The surface covered by the binder, a nanobody, combined a helical face rich in aromatic side chains with a short hydrophobic strand and an acidic loop residue just before it. It belonged to a rhamnan synthesis F family protein from Brachyspira, and the sequence used may represent a single domain.

Target sequence: MKRLAIFAGYDKDNIIDDYVVYYIKELKKVADIVYVCNCNMLESELDKISSYCIHIINGRHGEYDFGSYKRGFIYVRNNKIIFDYDYLLLCNDSNFGPFIPFENMF

Starting nanobody: QVQLVESGGGLVQAGGSLRLSCAASGATSSILVTTWFRQAPGKEREFVAAVFDMFGLTTYLPSVKGRFTISRDNAKNTVYLQMSSLKPEDTAVYYCGGSTGMVFSLRPNQDYWGQGTQVTVSS

Modelled complex:
């Protein structure tokens, strides 16, 4: 089925680590990707993943992963693309996979 | 486990209003998204509206946007669908569904379902 992933990105040094690039490459095989970071990611770093994403939201918002998921959701709702998908996945790079621990969000 | 129970359906004339309730019980803190669906006779269940509890955000089927409002009362573990300016085409059984994982859908493949409540809009 058609999946949309909202990926919460963060790096204290504003870079995209090689394992994140790998994760994004693998995720693209099963989902379209909206990447949302909570930092001011360098454009040269974003170039590492831009070809795998349908949209990227860059900039520190200070609300952790929850704030990134919210911003990605608002984007897909306001652009009326949410109905094109069967599933929505909320992902980050902390858990080495598509699953996110509930305790970090609630 | 989570149990969902809909109520508030009935017969109403076109242009009228109804308020549906979806009361949740059990492990309700695990519900991340509550969604209303409807099913007209001979049709598949279709998405109507969803509230994303963790964000306080909503989304609507375009044909009901501006006429229907979904809302949540956390104290009562209840999600409401306020329906206004009702049309005969809104006639259906209305179901609430609940999604509990970080993977969820606006399709009729929810983790939990209520039994449904009938809404009939006469012309």
């Amino acid at each position: 089925m058609k999946r949309l992933a909202i990926f919460a990105g963060y790096d204290k040094d504003n870079i995209i680590d090689d394992y994140v690039v790998y994760y994004i490459k693998e995720l693209k095989k099963v989902a379209d990707i909206v990447y949302v970071c909570n930092c001011n990611m360098l454009e040269s770093e974003l170039d590492k993943i831009s070809s795998y994403c349908i949209h990227i939201i860059n900039g520190r918002h200070g609300e952790y992963d929850f704030g990134s998921y919210k911003r990605g959701f608002i984007y897909v709702r306001n652009n009326k693309i949410i109905f094109d998908y069967d599933y929505l996945l909320l992902c980050n790079d902390s858990n080495f996979g598509p699953f996110i621990p509930f305790e970090n969000m609630f | 486990q989570v149990q969902l129970v809909e109520s508030g359906g009935g017969l109403v004339q076109a242009g009228g209003s109804l308020r549906l309730s979806c009361a949740a019980s059990g492990a309700t803190s695990s519900i991340l998204v509550t969604t209303w669906f409807r099913q007209a006779p001979g049709k598949e269940r279709e998405f109507v509206a969803a509230v994303f509890d963790m964000f306080g955000l909503t989304t609507y089927l375009p044909s009901v946007k501006g006429r229907f409002t979904i809302s949540r009362d956390n104290a009562k573990n209840t999600v409401y669908l306020q329906m206004s300016s009702l049309k005969p085409e809104d006639t259906a059984v209305y179901y609430c569904g609940g999604s509990t994982g970080m993977v969820f859908s606006l399709r009729p493949n929810q983790d939990y379902w209520g039994q449904g409540t009938q809404v009939t809009v006469s012309s």

Every gain, loss and neutral effect described here, like every structure, was computed rather than measured. Residues are numbered sequentially along each chain, not by an antibody scheme.

In the starting model, the nanobody's CDR2 loop covered the helical face, with Phe55 against target Phe66, Tyr69 and Lys70. CDR3 ran along the strand, where binder Met102 and Phe104 made backbone hydrogen bonds to target Leu90 and Leu88. Binder Arg107 formed a salt bridge with target Asp86. This design served as the first lead, and each mutant was built from and compared with the current lead.

The first mutant, F55L/M102L/L106R, was a far poorer predicted binder. It shrank the side chain on the helical face, replaced the methionine against target Leu90, and put a charge where binder Leu106 had met target Ile82 and Phe83. The mutant could not be placed reliably on the target, so its contacts offered no explanation.

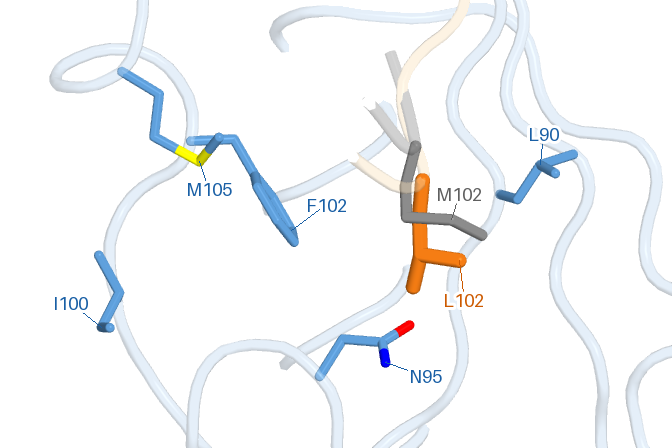
M102L near target Leu90, Phe102 and Met105, with the old side chain in gray, the new one in orange and target residues in blue. In every panel, a dashed line is a polar contact in that particular model; the text follows the consensus of the predictions, so the two can differ.

With F55E/G101T/S105N, predicted affinity decreased sharply, and no dependable complex emerged. Glutamate was plausibly a poor substitute for a ring lying against target Phe66 and Tyr69. However, the mutant also replaced binder Ser105, which had hydrogen-bonded to the backbone of target Asp86, and a flexible glycine in CDR3, so the blame could not be assigned.

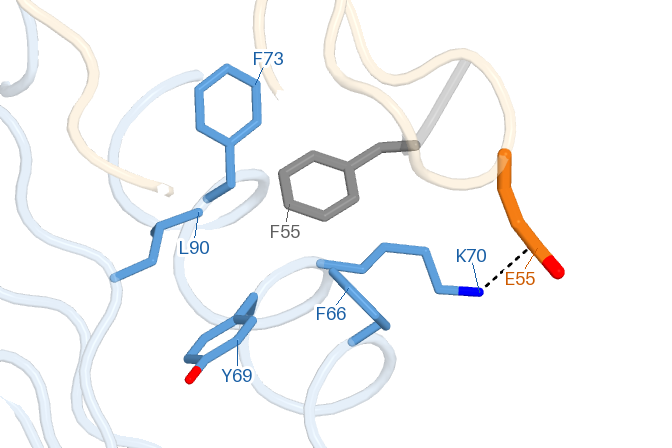
F55E with target Phe66, Tyr69, Lys70 and Phe73.

M102L/F104I/L106R was predicted to boost binding and became the current lead. Binder Leu102 and Ile104 kept the backbone bonds to the strand, although Ile104 lost the packing that phenylalanine had made against target Leu88 and Leu90. Binder Arg106 exchanged leucine's contacts with target Ile82 and Phe83 for packing and a backbone bond with Asp86.

The whole nanobody also shifted. Its Phe52 reached target Leu88 and its Phe55 moved from target Lys70 to Leu90, while its Phe47 and Met54 let go of target Phe83 and Phe66. The benefit may have come from this new seating as much as from any one side chain.

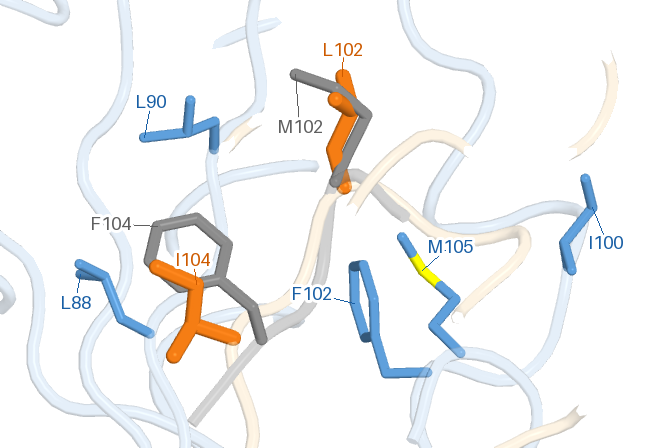
M102L and F104I near target Leu88, Leu90 and Met105.

T58S/L102F/N109L was expected to hurt badly. In the current lead, binder Thr58 only grazed the helix, Leu102 lay against target Leu90, and Asn109 hydrogen-bonded to target Tyr87. Leucine could not supply that side-chain bond, and a ring at 102 may have crowded the strand, but there was no trustworthy model in which to check either idea.

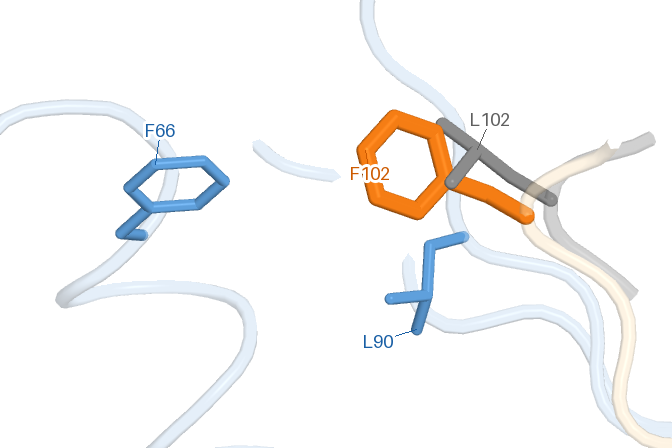
L102F beside target Phe66 and Leu90.

F55L alone produced a large increase in predicted affinity and was carried forward. Binder Phe55 had touched target Phe66, Tyr69 and Leu90, whereas leucine touched only Phe66. Elsewhere, binder Thr59 gained target Ile82 and binder Leu57 lost target Tyr69. These contacts did not readily explain the gain, though the smaller hydrophobic residue may have let CDR2 settle more comfortably.

This new lead differed from the first mutant only by F104I. Three mutations that had fared very poorly alongside Phe104 thus fared well alongside Ile104, which showed how strongly a mutation's predicted value can depend on its background.

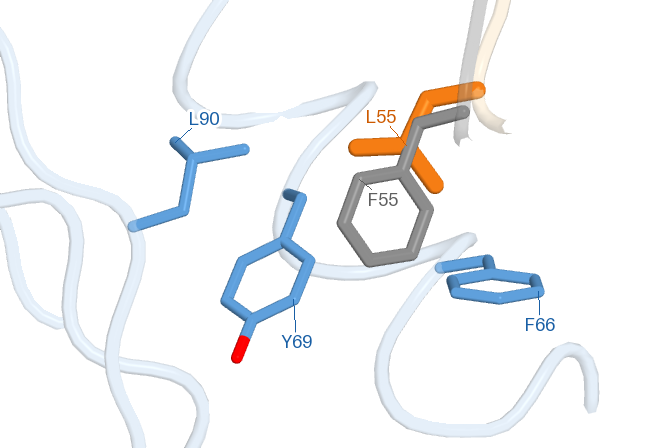
F55L with target Phe66, Tyr69 and Leu90.

S30R/T100D/N109D left predicted affinity about the same and was not kept. Binder positions 30 and 100 had no lasting contact with the target before or after. Asp109 hydrogen-bonded to and rested against target Tyr87, which asparagine had by now only brushed, and binder Arg107 also reached that ring. The added contacts brought no evident advantage.

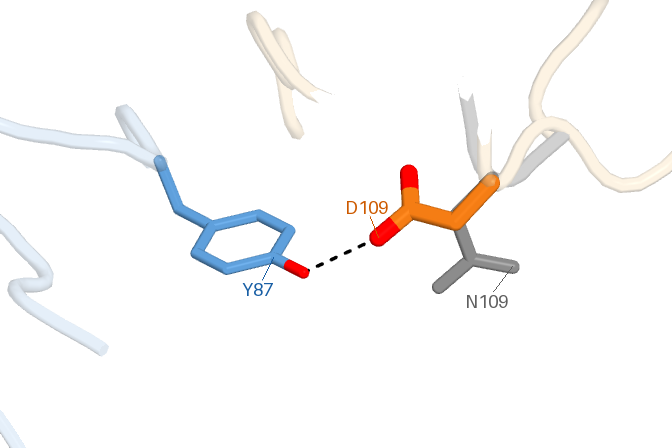
N109D beside target Tyr87.

G101A was predicted to diminish binding. Neither glycine nor alanine made steady contact with the target, so the interface gave no direct reason. Glycine can adopt backbone angles that other residues find costly, and CDR3 may have needed that freedom just before pairing with the target strand.

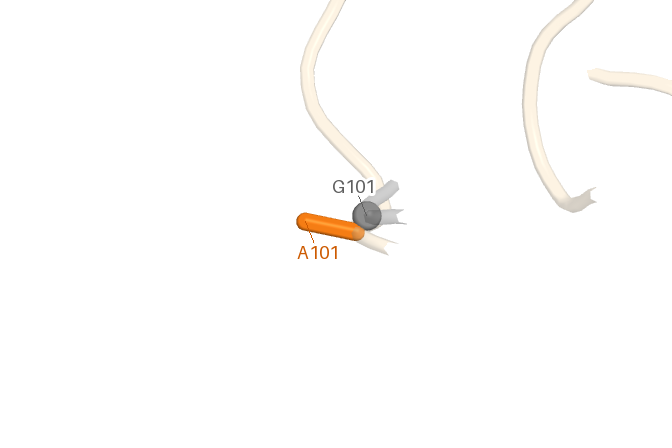
G101A, with no target residue close enough to be drawn.

On its own, N109D was predicted to be harmless but no help, and the current lead stayed. Aspartate again turned a glancing contact with target Tyr87 into a hydrogen bond, while binder Leu57 regained target Tyr69 and binder Arg106 bonded to the backbone of target Tyr85. A carboxylate is a good partner for a tyrosine hydroxyl, but the cost of shedding water may have cancelled the benefit.

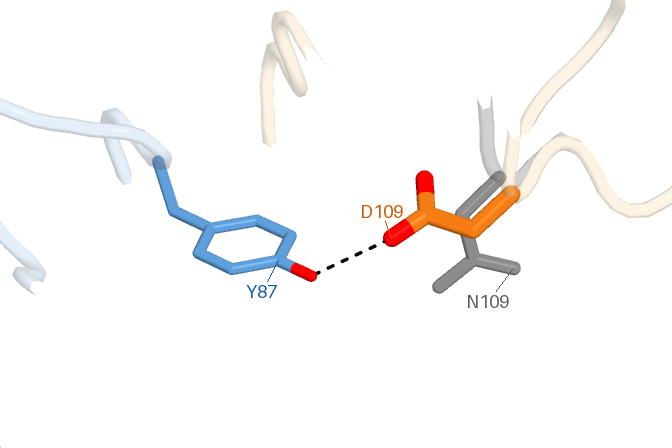
The single mutation N109D and target Tyr87.

L55I/T58D/I104K made a much poorer predicted binder, for which no reliable binding arrangement was found. It changed the branching of the side chain against target Phe66, added an acid near target Phe73 and Arg77, and put lysine at a position paired with target Leu88. A charge beside that hydrophobic strand was a reasonable suspect, but none of the three mutations was tested alone.

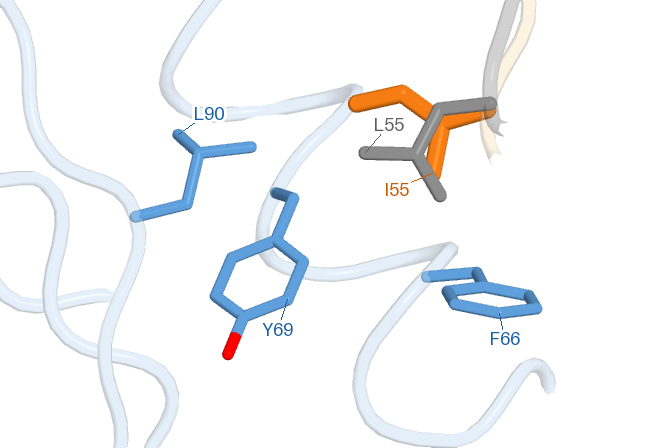
L55I, with the mutant laid onto the earlier design's pose, near target Phe66, Tyr69 and Leu90.

Predicted affinity increased with D53N/S99K/N109D, and all three mutations entered the current lead. Binder Ser99 had made no steady contact, but the longer lysine donated a hydrogen bond to the backbone of target Phe106, and binder Val103 now nestled against that residue too. Binder Asp109 and Arg107 engaged target Tyr87, while position 53 stayed off the interface. Since N109D had been neutral alone, Lys99 was a plausible source of the gain, although D53N or the combination could have mattered.

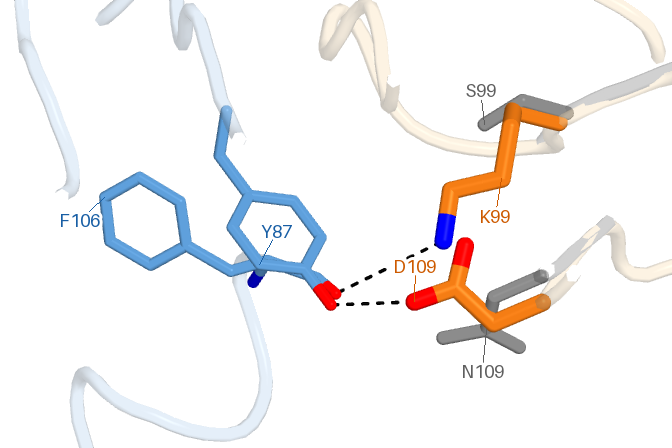
N109D and S99K with target Tyr87 and Phe106.

R106F made little difference to predicted binding and was set aside. The new ring spread across target Ile82, Phe83, Asp86 and Tyr87, where arginine had packed only against Phe83, and the backbone bond to Asp86 survived. Binder Phe47 also regained target Phe83. However, binder Arg107 lost its salt bridge, so added packing may have been offset by lost charge pairing.

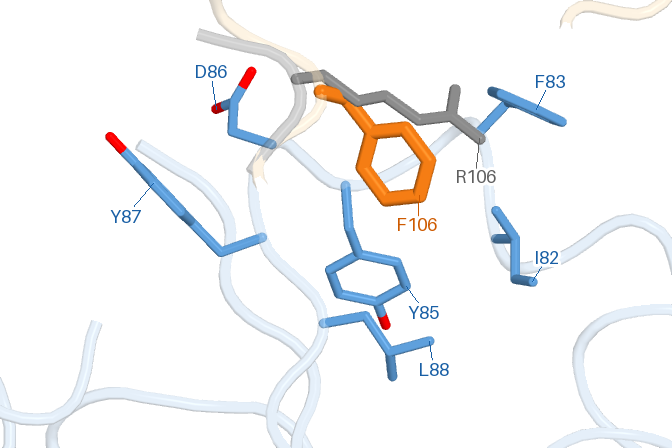
R106F among target Ile82, Phe83, Asp86 and Tyr87.

L32K/M54A/P108G was expected neither to help nor to hurt, and it was not adopted. None of these binder positions held a steady target contact before or after, and the only addition was binder Leu55 touching target Tyr69. Met54 had left the interface when the nanobody shifted, which probably explained why it could be trimmed.

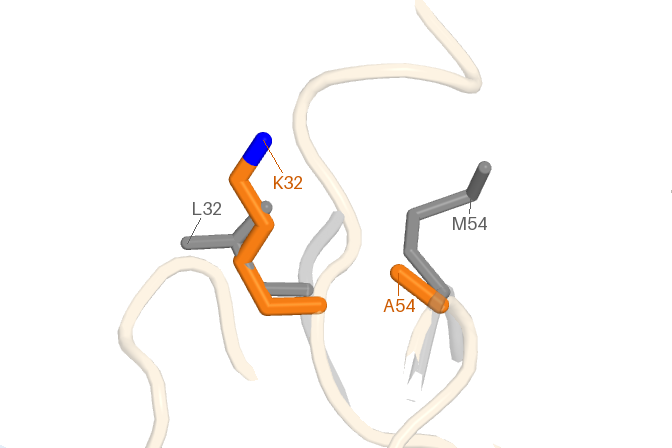
M54A and L32K, with no target residue near enough to be shown.

F52M was predicted to be very harmful. Binder Phe52 had bridged the two parts of the site, touching target Phe73 on the helix and Leu88 and Leu90 on the strand. Methionine retained only Leu90. Binder Ile104 picked up target Leu88, but binder Val103 lost target Phe106. Hydrophobicity alone was apparently insufficient here, as a flexible chain could not cover the same ground as a broad, rigid ring.

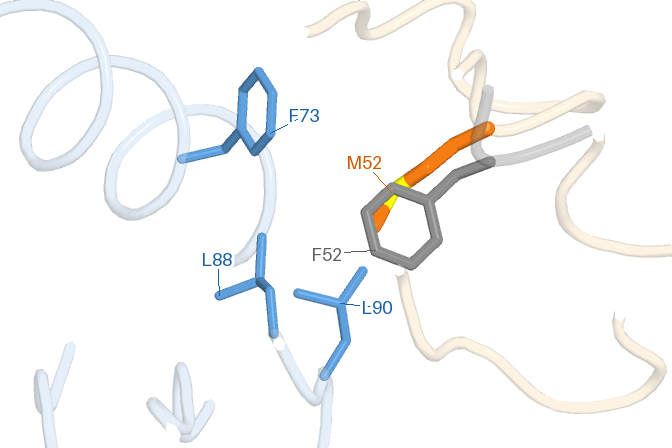
F52M with target Phe73, Leu88 and Leu90.

For L55G/L57F/R106L, predicted affinity decreased steeply. Glycine gave up the contact with target Phe66, while binder Phe57 touched the same target residues as leucine had, Lys70 and Phe73. Binder Leu106 kept the backbone bond to target Asp86. Despite some new packing elsewhere, binder Phe52, Thr59 and Val103 lost target Phe73, Ile82 and Phe106, respectively. The pattern suggested a loosened CDR2, without isolating a cause.

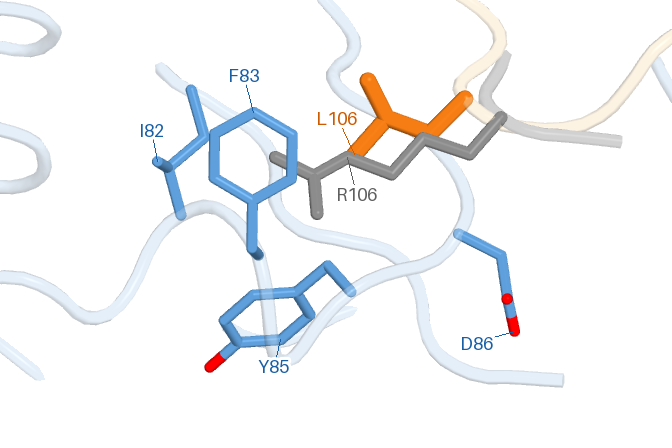
R106L near target Ile82, Phe83, Tyr85 and Asp86.

S29D/L102M/R106I was about as good a predicted binder as the current lead, which was retained. Binder position 29 remained out of contact, Met102 reproduced leucine's packing and backbone bond with target Leu90, and Ile106 still met target Phe83 and bonded to Asp86. These two CDR3 positions probably tolerated the swaps because much of their contribution came from the main chain.

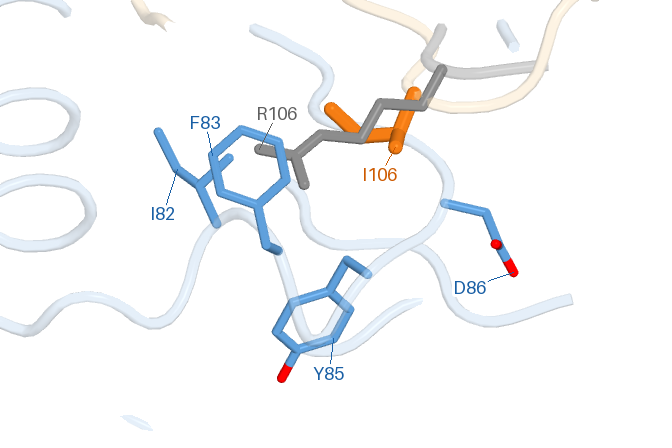
R106I near target Ile82, Phe83, Tyr85 and Asp86.

L102M/V103I/S105K was predicted to diminish binding greatly, and its placement on the target was uncertain. Methionine at 102 had just been tolerated, so suspicion fell on the other two mutations. Binder Val103 had fitted among target Tyr87, Leu89 and Phe106, and binder Ser105 had sat against Tyr87. Either spot may have lacked room for a larger side chain.

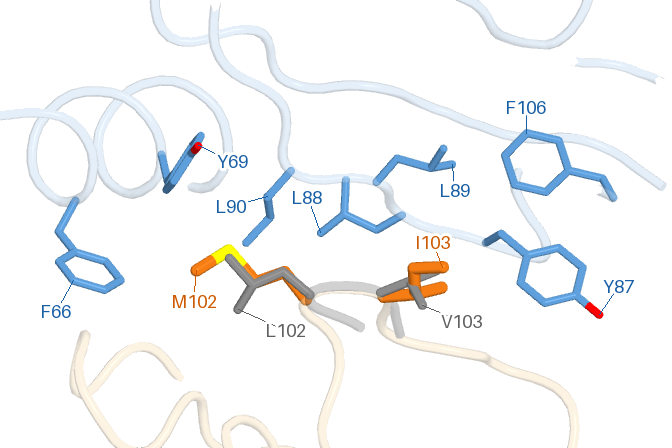
V103I and L102M with target Tyr87, Leu88, Leu89, Leu90 and Phe106.

The best design overall therefore carried D53N/F55L/S99K/M102L/F104I/L106R/N109D. It was a far better predicted binder than the starting nanobody, and its interface was modelled with confidence.

Final nanobody: QVQLVESGGGLVQAGGSLRLSCAASGATSSILVTTWFRQAPGKEREFVAAVFNMLGLTTYLPSVKGRFTISRDNAKNTVYLQMSSLKPEDTAVYYCGGKTGLVISRRPDQDYWGQGTQVTVSS

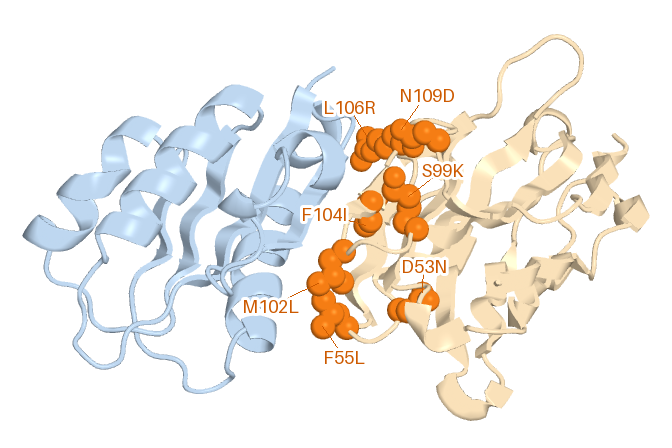
The whole final complex, with the target in pale blue, the binder in pale orange and the side chains that differ from the start as orange spheres.

Against this target, the predictions favored a CDR3 whose backbone at 102, 104 and 106 paired with target Leu90, Leu88 and Asp86. Leucine or methionine suited binder position 102, isoleucine was preferred to phenylalanine at 104, and 106 accepted arginine, phenylalanine or isoleucine. Compact Val103 and Ser105 lay between them. Polar binder residues completed the site, with Lys99 reaching the backbone of target Phe106, Arg107 pairing with target Asp86, and aspartate or asparagine at 109 beside target Tyr87.

In CDR2, the predictions favored an aromatic ring at 52 to span helix and strand, and leucine at 55 against target Phe66, with binder Leu57 covering target Lys70 and Phe73. The clearest changes to avoid were losing the ring at 52 and replacing Gly101. Combined mutants also argued, less certainly, against glycine or an acid at 55, a charge at 104, and extra bulk at 103 or 105.